# Reading an antibody interface around a proline

A proline at the start of a helix, flanked by a glycine and an asparagine, marks the site on our target, a NifB/NifX family molybdenum-iron cluster-binding protein from unclassified Theionarchaea. The binder is an antibody Fv. All structures and binding effects here come from computation, not experiment.

Target sequence: MKIGIPATGETLEAVIDPRFGRCKFFVIVDTDTMEVRAVSNSGGKAGEGAGIQAAQTLANEDVQAVIGANFGPNAFMTLKYANIKVYNGEGTVLQVIEQFKKGELQEMKGSNVPKKAGQFTR

Starting heavy and light chains: VH: EVQLVQSGAEVKKPGSSVKVSCKASGYTFISGGISWVRQAPGQGLEWMGEILLNRDIIYYAQKFQGRVTITADESTSTAYMELSSLRSEDTAVYYCARVDDDPRELEYWGQGTLVTVSS VL: NFMLTQPHSVSESPGKTVTISCTRSSGSIRSGVVQWYQQRPGSAPTTVIYRNTERPSGVPDRFSGSIDSSSNSASLTISGLKTEDEADYYCQSGDPNTFYLVFGGGTKLTVL

Co-folded model of the target and the binder:
């Protein structure tokens, strides 16, 4: 399974970057092979929509799940529409990958997302 | 420049409803969210809910679920908050604010709308 | 859900330093990103710190933010206090599970 992690550096020892949309790197880990690579987040300097662009970058890398500290609702919904599972985690990339493999992280479900209000005013 | 201009002050009777408008300009309206926050006299800030405009999804604070309705009109770049079954404790200044997706900062605030509920 | 607890009031003399705490009741303070707002009477709040430690353009560098994982809290520190700093201060974070915005109860800063 390919896991994407927003990070301050390019390795397993990097700390998770709390800025999903504006992180410097995504560290991509294949949990089956433990292959690791880093992808620069070119959308990190985008004005509006940085979180949406970051989510699209991970979808293009065939990432199946993301582990990060914080996600905005636009970024979260973009990842969900791309069928990317979202988990909250903190610490180093290695720490959260180990926690993920042990089943210690919970998937973020967006449990307080209500149905559409059904009305716009003219 | 980013501006959020709210409708004027209102005086309402208990049991009625109020609908406050928030007209946005100076940015792409659907690119972010609009949150509603109220402040009763001498009290702190209280989050009421948010509309996520690019997904047409609304989050409501549990306290206001069932009494608050948040809507938007993309053609006029205007968000609305309607609070029903008004009580005297609903007397407050109501703010709209543009919320950044991450870090969830309320970067730009409307000027506030005083709603007074009295008999 | 979680709560953010601030002292109700703090006071200090001009030129001194004050620190306003913001303690999270459950879950890690680092799971949400913390903002700080200043509010003067009759005005909307304005950001003085965002993303835990960053200052918007125009905010003096005597305003600083910090996070302490061991006490599960954020802090706003204002050095070189001026009478114009007298205001209400609110911390704010987001709930990563519900996307709720959560405000602290607010702190009235008096500059004596």
């Amino acid at each position: 399974m390919k896991i994407g992690i927003p990070a301050t550096g390019e390795t397993l020892e990097a700390v998770i970057d709390p800025r999903f949309g504006r992180c410097k790197f995504f560290v991509i880990v294949d949990t089956d092979t433990m292959e690791v690579r880093a992808v620069s987040n070119s959308g990190g300097k985008a004005g509006e929509g940085a979180g949406i662009q970051a989510a699209q970058t991970l979808a293009n890398e065939d990432v199946q799940a993301v582990i990060g500290a914080n996600f905005g609702p636009n970024a979260f919904m973009t990842l969900k529409y791309a069928n990317i599972k979202v988990y909250n985690g903190e610490g180093t990339v290695l720490q959260v990958i180990e926690q993920f493999k042990k089943g210690e992280l919970q998937e973020m479900k967006g449990s307080n997302v209500p149905k559409k209000a059904g009305q716009f005013t003219r | 420049e980013v501006q959020l201009v709210q409708s004027g002050a209102e005086v309402k009777k208990p049991g009625s409803s109020v609908k406050v408008s928030c007209k946005a300009s100076g940015y792409t309206f659907i690119s972010g969210g609009i949150s509603w926050v109220r402040q009763a006299p001498g009290q702190g800030l209280e989050w009421m809910g948010e509309i996520l405009l690019n997904r047409d999804i609304i989050y409501y604070a549990q306290k206001f679920q069932g009494r608050v309705t948040i809507t938007a009109d993309e053609s006029t770049s205007t968000a609305y908050m309607e609070l029903s079954s008004l009580r005297s404790e609903d007397t407050a200044v109501y703010y709209c604010a543009r919320v950044d997706d991450d870090p969830r900062e309320l970067e730009y605030w409307g000027q506030g709308t005083l709603v007074t509920v009295s008999s | 859900n979680f709560m953010l607890t601030q002292p109700h009031s703090v006071s200090e003399s001009p030129g001194k330093t004050v620190t306003i705490s913001c303690t999270r009741s459950s879950g890690s303070i680092r799971s949400g990103v913390v903002q700080w707002y200043q509010q003067r009477p009759g005005s909307a709040p304005t950001t003085v710190i965002y993303r835990n430690t960053e200052r918007p353009s125009g905010v003096p560098d005597r305003f600083s933010g910090s996070i302490d994982s061991s006490s599960n809290s954020a802090s706003l520190t204002i050095s070189g206090l001026k009478t114009e700093d007298e205001a209400d201060y609110y911390c704010q974070s987001g709930d990563p599970n519900t996307f709720y915005l959560v405000f602290g109860g607010g702190t009235k800063l008096t500059v004596l």

Numbering runs sequentially along each chain, not by an antibody scheme, and binder residues are labelled heavy or light. Each mutant is built on, and compared with, the working design: the best so far.

## 1. Heavy R55F

Claim: heavy R55F improves predicted binding. Agree or disagree?

Result: Agree, by a wide margin, and the swap is kept. Arginine hydrogen-bonds to target T78 and rests against Y81. Phenylalanine gives up that bond but covers target N74, M77, T78 and Y81. This partly hydrophobic helix face probably suits a flat ring better than a flexible, charged chain.

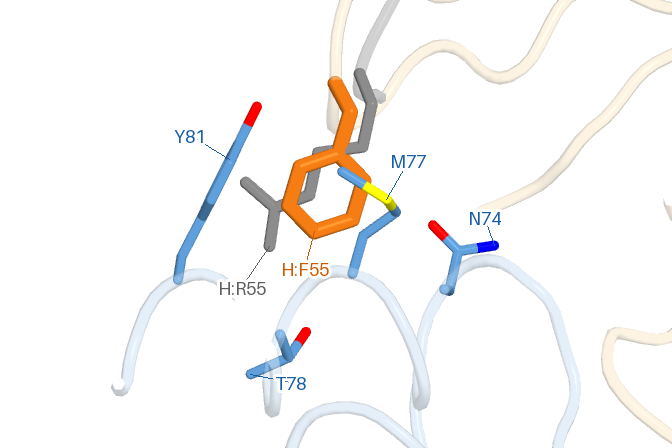
Heavy R55F beside target N74, M77, T78 and Y81, with the old side chain gray, the new one orange and target residues blue. Only one of the repeated predictions is pictured each time, with dashes for its possible hydrogen bonds; the discussion ignores those that don't recur across predictions.

## 2. Light F99Y

Would light F99Y bind less well than the working design?

Result: Yes, less well in the prediction, so phenylalanine stays. The added hydroxyl bonds to the backbone of target F71, but the ring loses F76 and M108 while keeping G72 and P73. One hydrogen bond apparently cannot repay the lost hydrophobic contact.

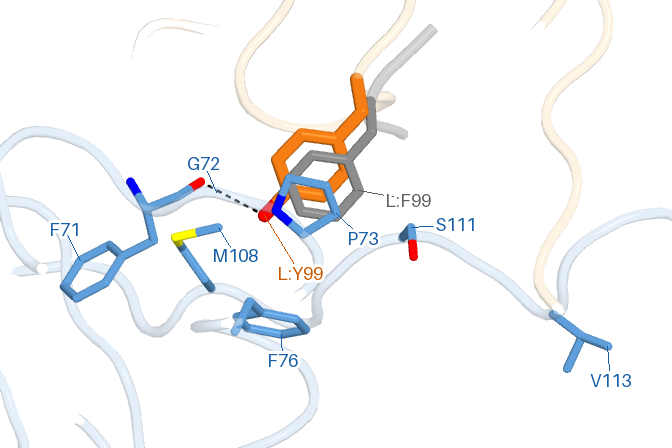
Light F99Y near target F71, G72, P73, F76 and M108.

## 3. Light V33G and R51D

How do light V33G and R51D affect the computed favorability of binding?

Result: It is essentially unaffected, and neither is kept. Glycine drops a faint contact with target N70, and aspartate only grazes target R19 despite their opposite charges. New hydrogen bonds from heavy D102 to target G21 and R22 may offset the losses.

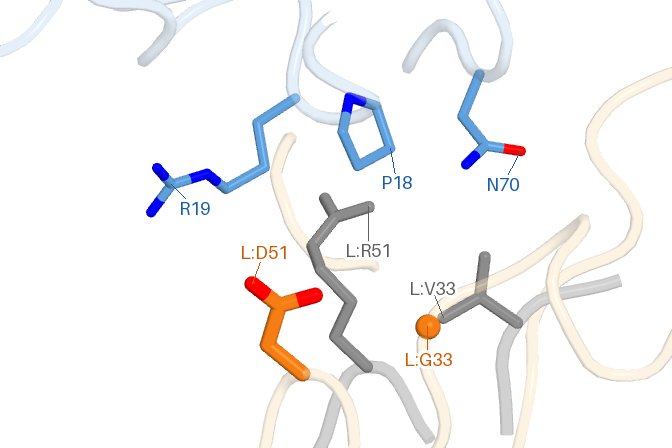
Light V33G and R51D near target P18, R19 and N70.

## 4. Heavy L52T and light R51Q

Claim: heavy L52T with light R51Q makes a better binder. Agree or disagree?

Result: Disagree; predicted binding is worse, and both are dropped. The new side chains still meet target P73 and R19, respectively, but the antibody shifts and picks up other contacts. Those contacts do not explain the decline.

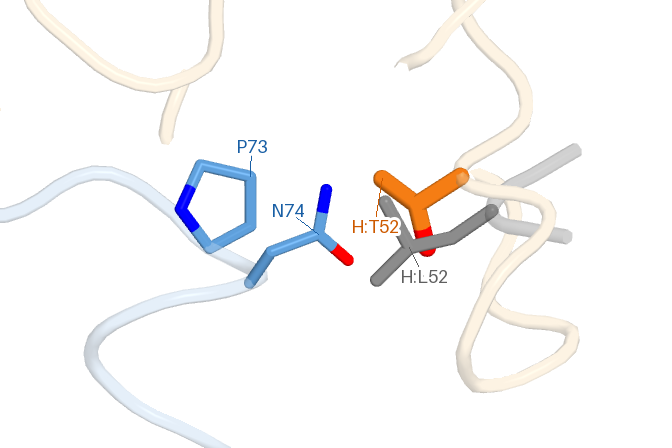
Heavy L52T beside target P73 and N74.

## 5. Heavy F55I

Would heavy F55I weaken binding?

Result: Yes, it is predicted to, so the ring stays. Isoleucine retains target N74, M77 and Y81 but misses T78. Being hydrophobic seems insufficient here, and the ring's breadth probably matters too.

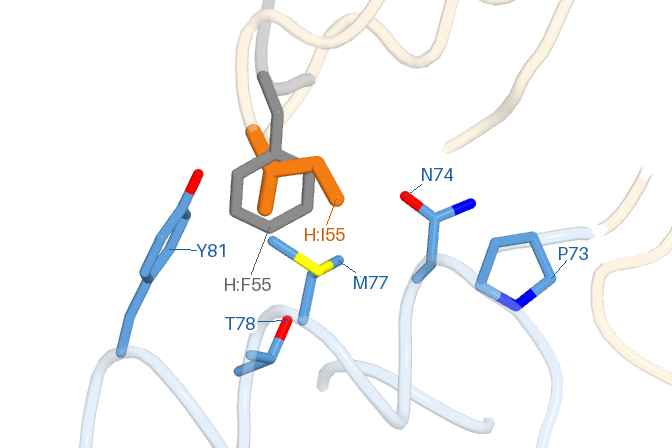
Heavy F55I against target N74, M77, T78 and Y81.

## 6. Heavy I58T and R104G

What do heavy I58T and R104G do to the predicted favorability of binding?

Result: It falls sharply, and both are discarded. Beforehand, heavy I58 only skims the target, while heavy R104 lies against target P73. The mutant cannot be placed reliably, so its contacts are unknown. Glycine may remove support and loosen the third heavy-chain binding loop, but neither swap is tested alone.

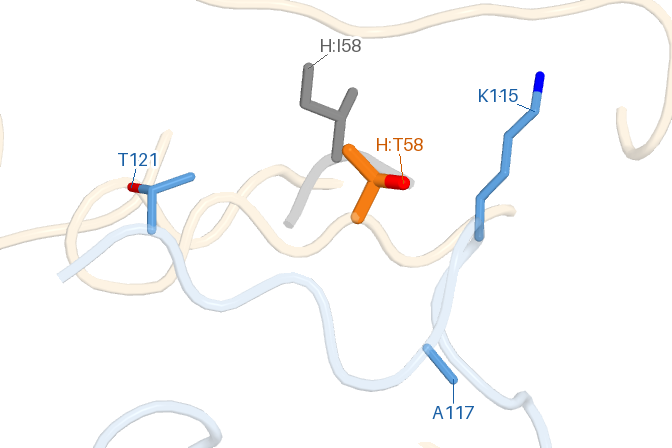
Heavy I58T with target K115, A117 and T121.

## 7. Heavy I58F and D102Y

Claim: heavy I58F with D102Y beats the working design. Agree or disagree?

Result: Disagree; modelled binding is far worse, and neither stays. Phenylalanine only brushes target P114. Tyrosine bonds to target N70 but gives up aspartate's loose contacts with P18, R19 and G72. Light R51 now sits close to the like charge of target R19, so losing a nearby negative charge may expose repulsion.

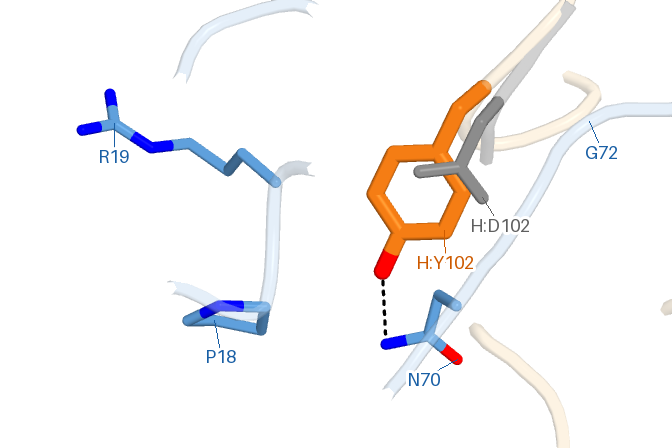
Heavy D102Y among target P18, R19, N70 and G72.

## 8. Heavy G32Y and light P96R

Would the mutant with heavy G32Y and light P96R bind less well?

Result: No, it is predicted to bind better, and both join the working design. Tyrosine reaches target E48, where glycine has no lasting contact. Arginine trades proline's faint touch on target M108 for contact with N88 and a bond to the A69 backbone. Either longer side chain could supply the gain.

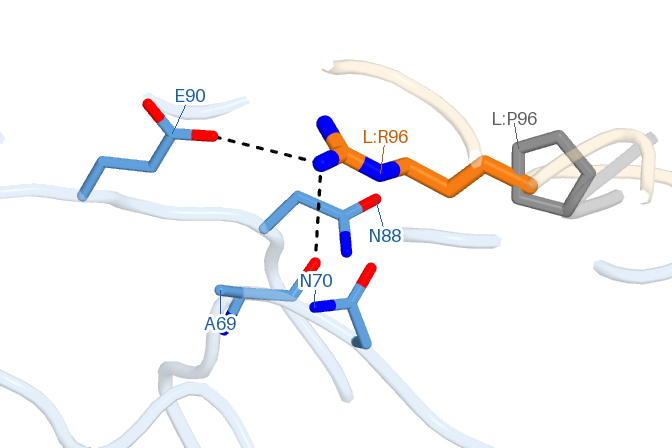
Light P96R near target A69, N70 and N88.

## 9. Heavy D102N

How does heavy D102N affect the computed favorability of binding?

Result: It goes down, so aspartate stays. Asparagine replaces glancing contacts with hydrogen bonds to the backbones of target P18 and N70, yet it carries no charge. Since the two side chains are similar in size, negative charge near target R19 seems worth more than those bonds.

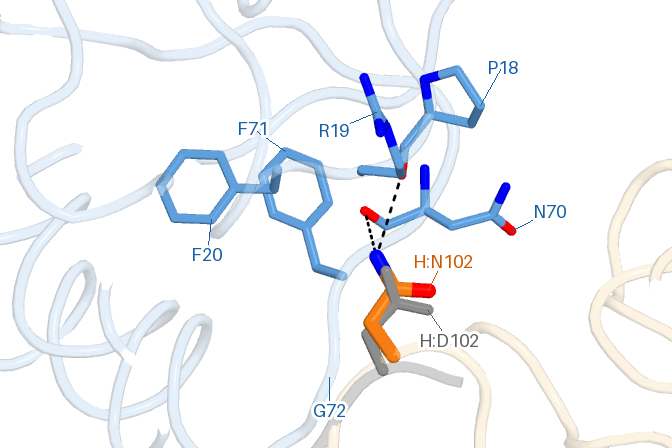
Heavy D102N beside target P18, R19 and N70.

## 10. Heavy N54Y and I58A

Claim: heavy N54Y with I58A strengthens binding. Agree or disagree?

Result: Agree, the prediction improves, and both carry forward. Where asparagine grazes target I52 and N74, tyrosine nestles against I52, F120 and R122, and its backbone bonds to R122. Alanine, like the isoleucine it replaces, hardly meets the target. The ring offers a plausible explanation, but contacts elsewhere also change, and the credit belongs to the pair.

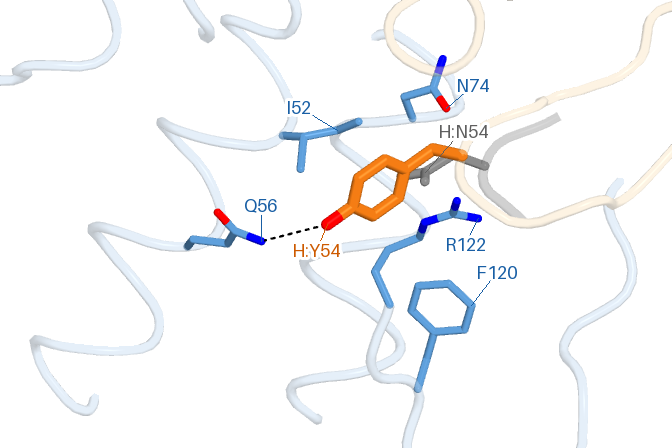
Heavy N54Y among target I52, F120 and R122.

## 11. Light V33Y and Y100N

Would light V33Y with Y100N hold the target less well?

Result: No, computed binding improves, and both are kept. The new tyrosine turns a faint touch on target N70 into close contact and a hydrogen bond. Asparagine preserves the bond to target N112 without the old ring's packing. Backbone bonds also appear from heavy Y60 to target N112 and from light N97 to target G110, so the benefit may be distributed.

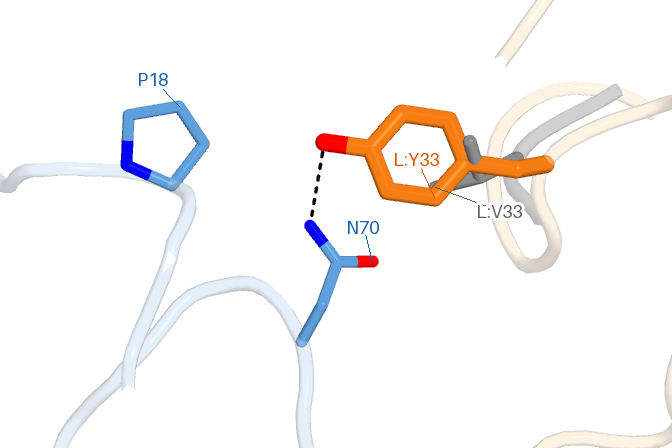
Light V33Y beside target P18 and N70.

## 12. Light R96K

How does the predicted favorability of binding respond to light R96K?

Result: It stays about level, and arginine remains. Both side chains lie against target N88, and lysine makes a bond to the A69 backbone that arginine lacks in the current model. Either long, positive side chain appears to serve.

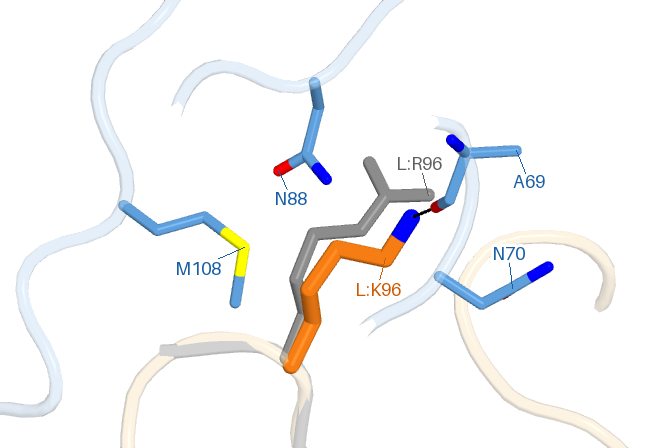
Light R96K near target A69 and N88.

## 13. Heavy I30M and L52K

Claim: heavy I30M with L52K is the better binder. Agree or disagree?

Result: Disagree; it is predicted to bind far worse and is set aside. Methionine loses isoleucine's contact with target R122. Lysine keeps target P73 and adds N74, but may pay to bury its charge. Heavy Y54 also loses target F120 and its bond to R122, suggesting that the disturbance spreads.

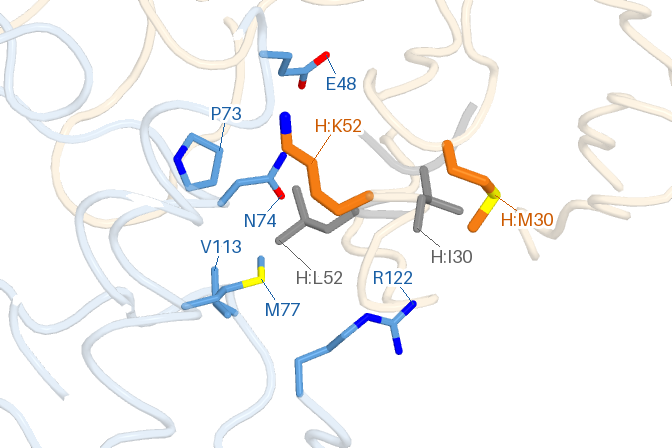
Heavy I30M and L52K with target P73, N74 and R122.

## 14. Heavy Y54V and Y59N

Would heavy Y54V with Y59N bind less well?

Result: Yes, far less well by prediction, so both tyrosines stay. Valine retains only target I52, losing Q56, F120 and R122. Asparagine merely skims the target loop where heavy Y59 lies against N112 and V113. Several polar links vanish elsewhere, so the rings may also help position their neighbors.

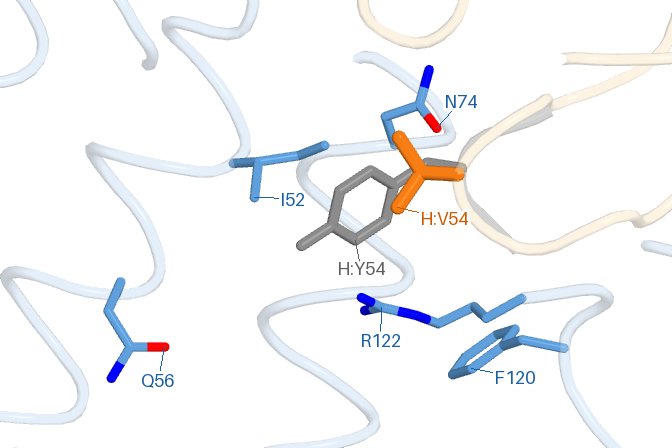
Heavy Y54V near target I52, Q56, F120 and R122.

## 15. Heavy F55L and I57L

How do heavy F55L and I57L change the modelled favorability of binding?

Result: It drops, and neither is kept. Heavy L55 loses target N74 and T78, though its backbone bonds to K116. Heavy position 57 trades target P114 for Y81 and K116. Thinner coverage of the helix is a likely cost, echoing mutant 5.

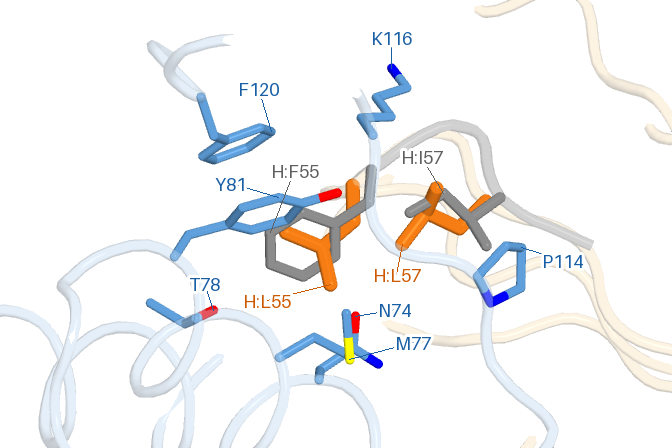
Heavy F55L and I57L near target N74, T78, Y81, P114 and K116.

## 16. Heavy D101N and light Y33I

Claim: heavy D101N with light Y33I improves on the working design. Agree or disagree?

Result: Disagree; expected binding is weaker, and both are dropped. Asparagine keeps the bond to the backbone of target N74 but loses those to its side chain and to the A75 backbone. Isoleucine touches target N70 without bonding. Aspartate generally suits the free backbone NH groups at a helix's start, though either swap could cause the decline.

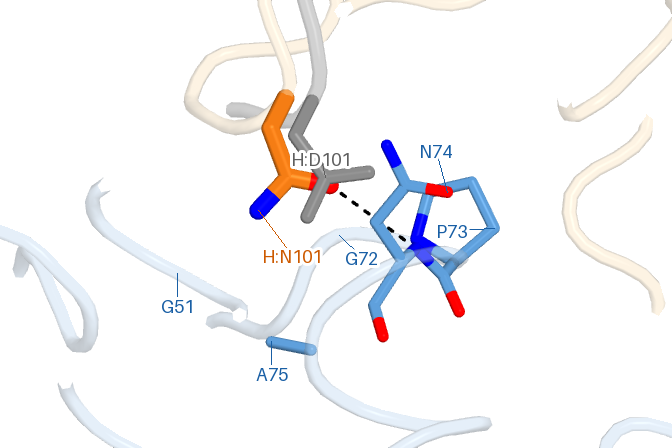
Heavy D101N beside target G72, N74 and A75.

## 17. Heavy L52S and F55I

Would heavy L52S with F55I bind less well?

Result: Yes, predicted binding is much weaker, and the working design stands. Serine scarcely reaches target P73, isoleucine loses T78, Y81 and F120, and heavy Y54 lets go of target F120 and R122. Shrinking two nearby side chains seems to undermine this loop's whole grip.

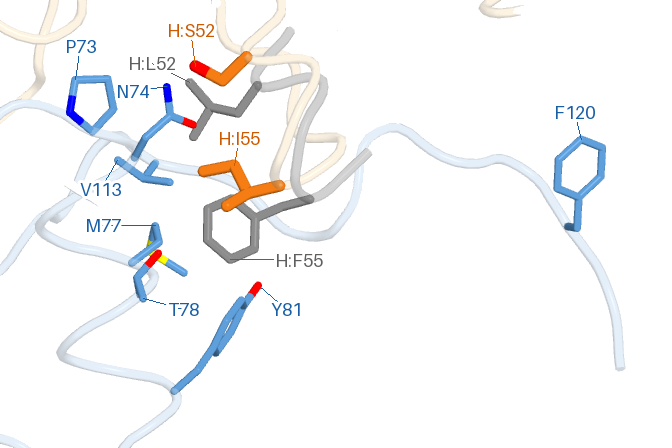
Heavy L52S and F55I with target P73, T78, Y81 and F120.

## The resulting design

Mutant 11 is the best overall, carrying heavy G32Y, N54Y, R55F and I58A with light V33Y, P96R and Y100N. Its interface is modelled confidently, and it is predicted to bind far better than the start.

Final chains: VH: EVQLVQSGAEVKKPGSSVKVSCKASGYTFISYGISWVRQAPGQGLEWMGEILLYFDIAYYAQKFQGRVTITADESTSTAYMELSSLRSEDTAVYYCARVDDDPRELEYWGQGTLVTVSS VL: NFMLTQPHSVSESPGKTVTISCTRSSGSIRSGYVQWYQQRPGSAPTTVIYRNTERPSGVPDRFSGSIDSSSNSASLTISGLKTEDEADYYCQSGDRNTFNLVFGGGTKLTVL

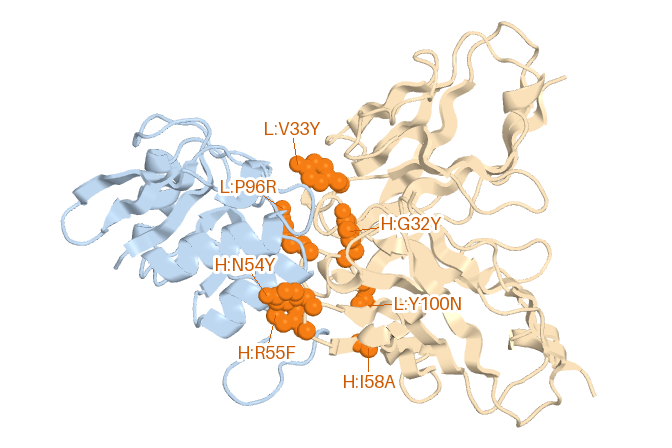
The final complex, with the target pale blue, the binder pale orange and side chains that differ from the start as orange spheres.

## What this target wants

The predictions most clearly favor phenylalanine at heavy 55, spanning the target helix from N74 to Y81, and at light 99, against target P73, F76 and M108. They also favor aspartate at heavy 102, near target R19, and accept arginine or lysine at light 96. Single swaps support each of these choices.

Paired swaps give less certain support for tyrosines at heavy 32, 54 and 59 and light 33, and for aspartate at heavy 101, at the start of the target helix. The same caution applies to keeping heavy L52 and R104 against target P73.

The predictions argue against shrinking the heavy-chain rings, neutralizing the two aspartates, or putting polar or charged side chains at heavy 52. Above all, they favor preserving broad packing and well-placed charge over trading either for an extra hydrogen bond.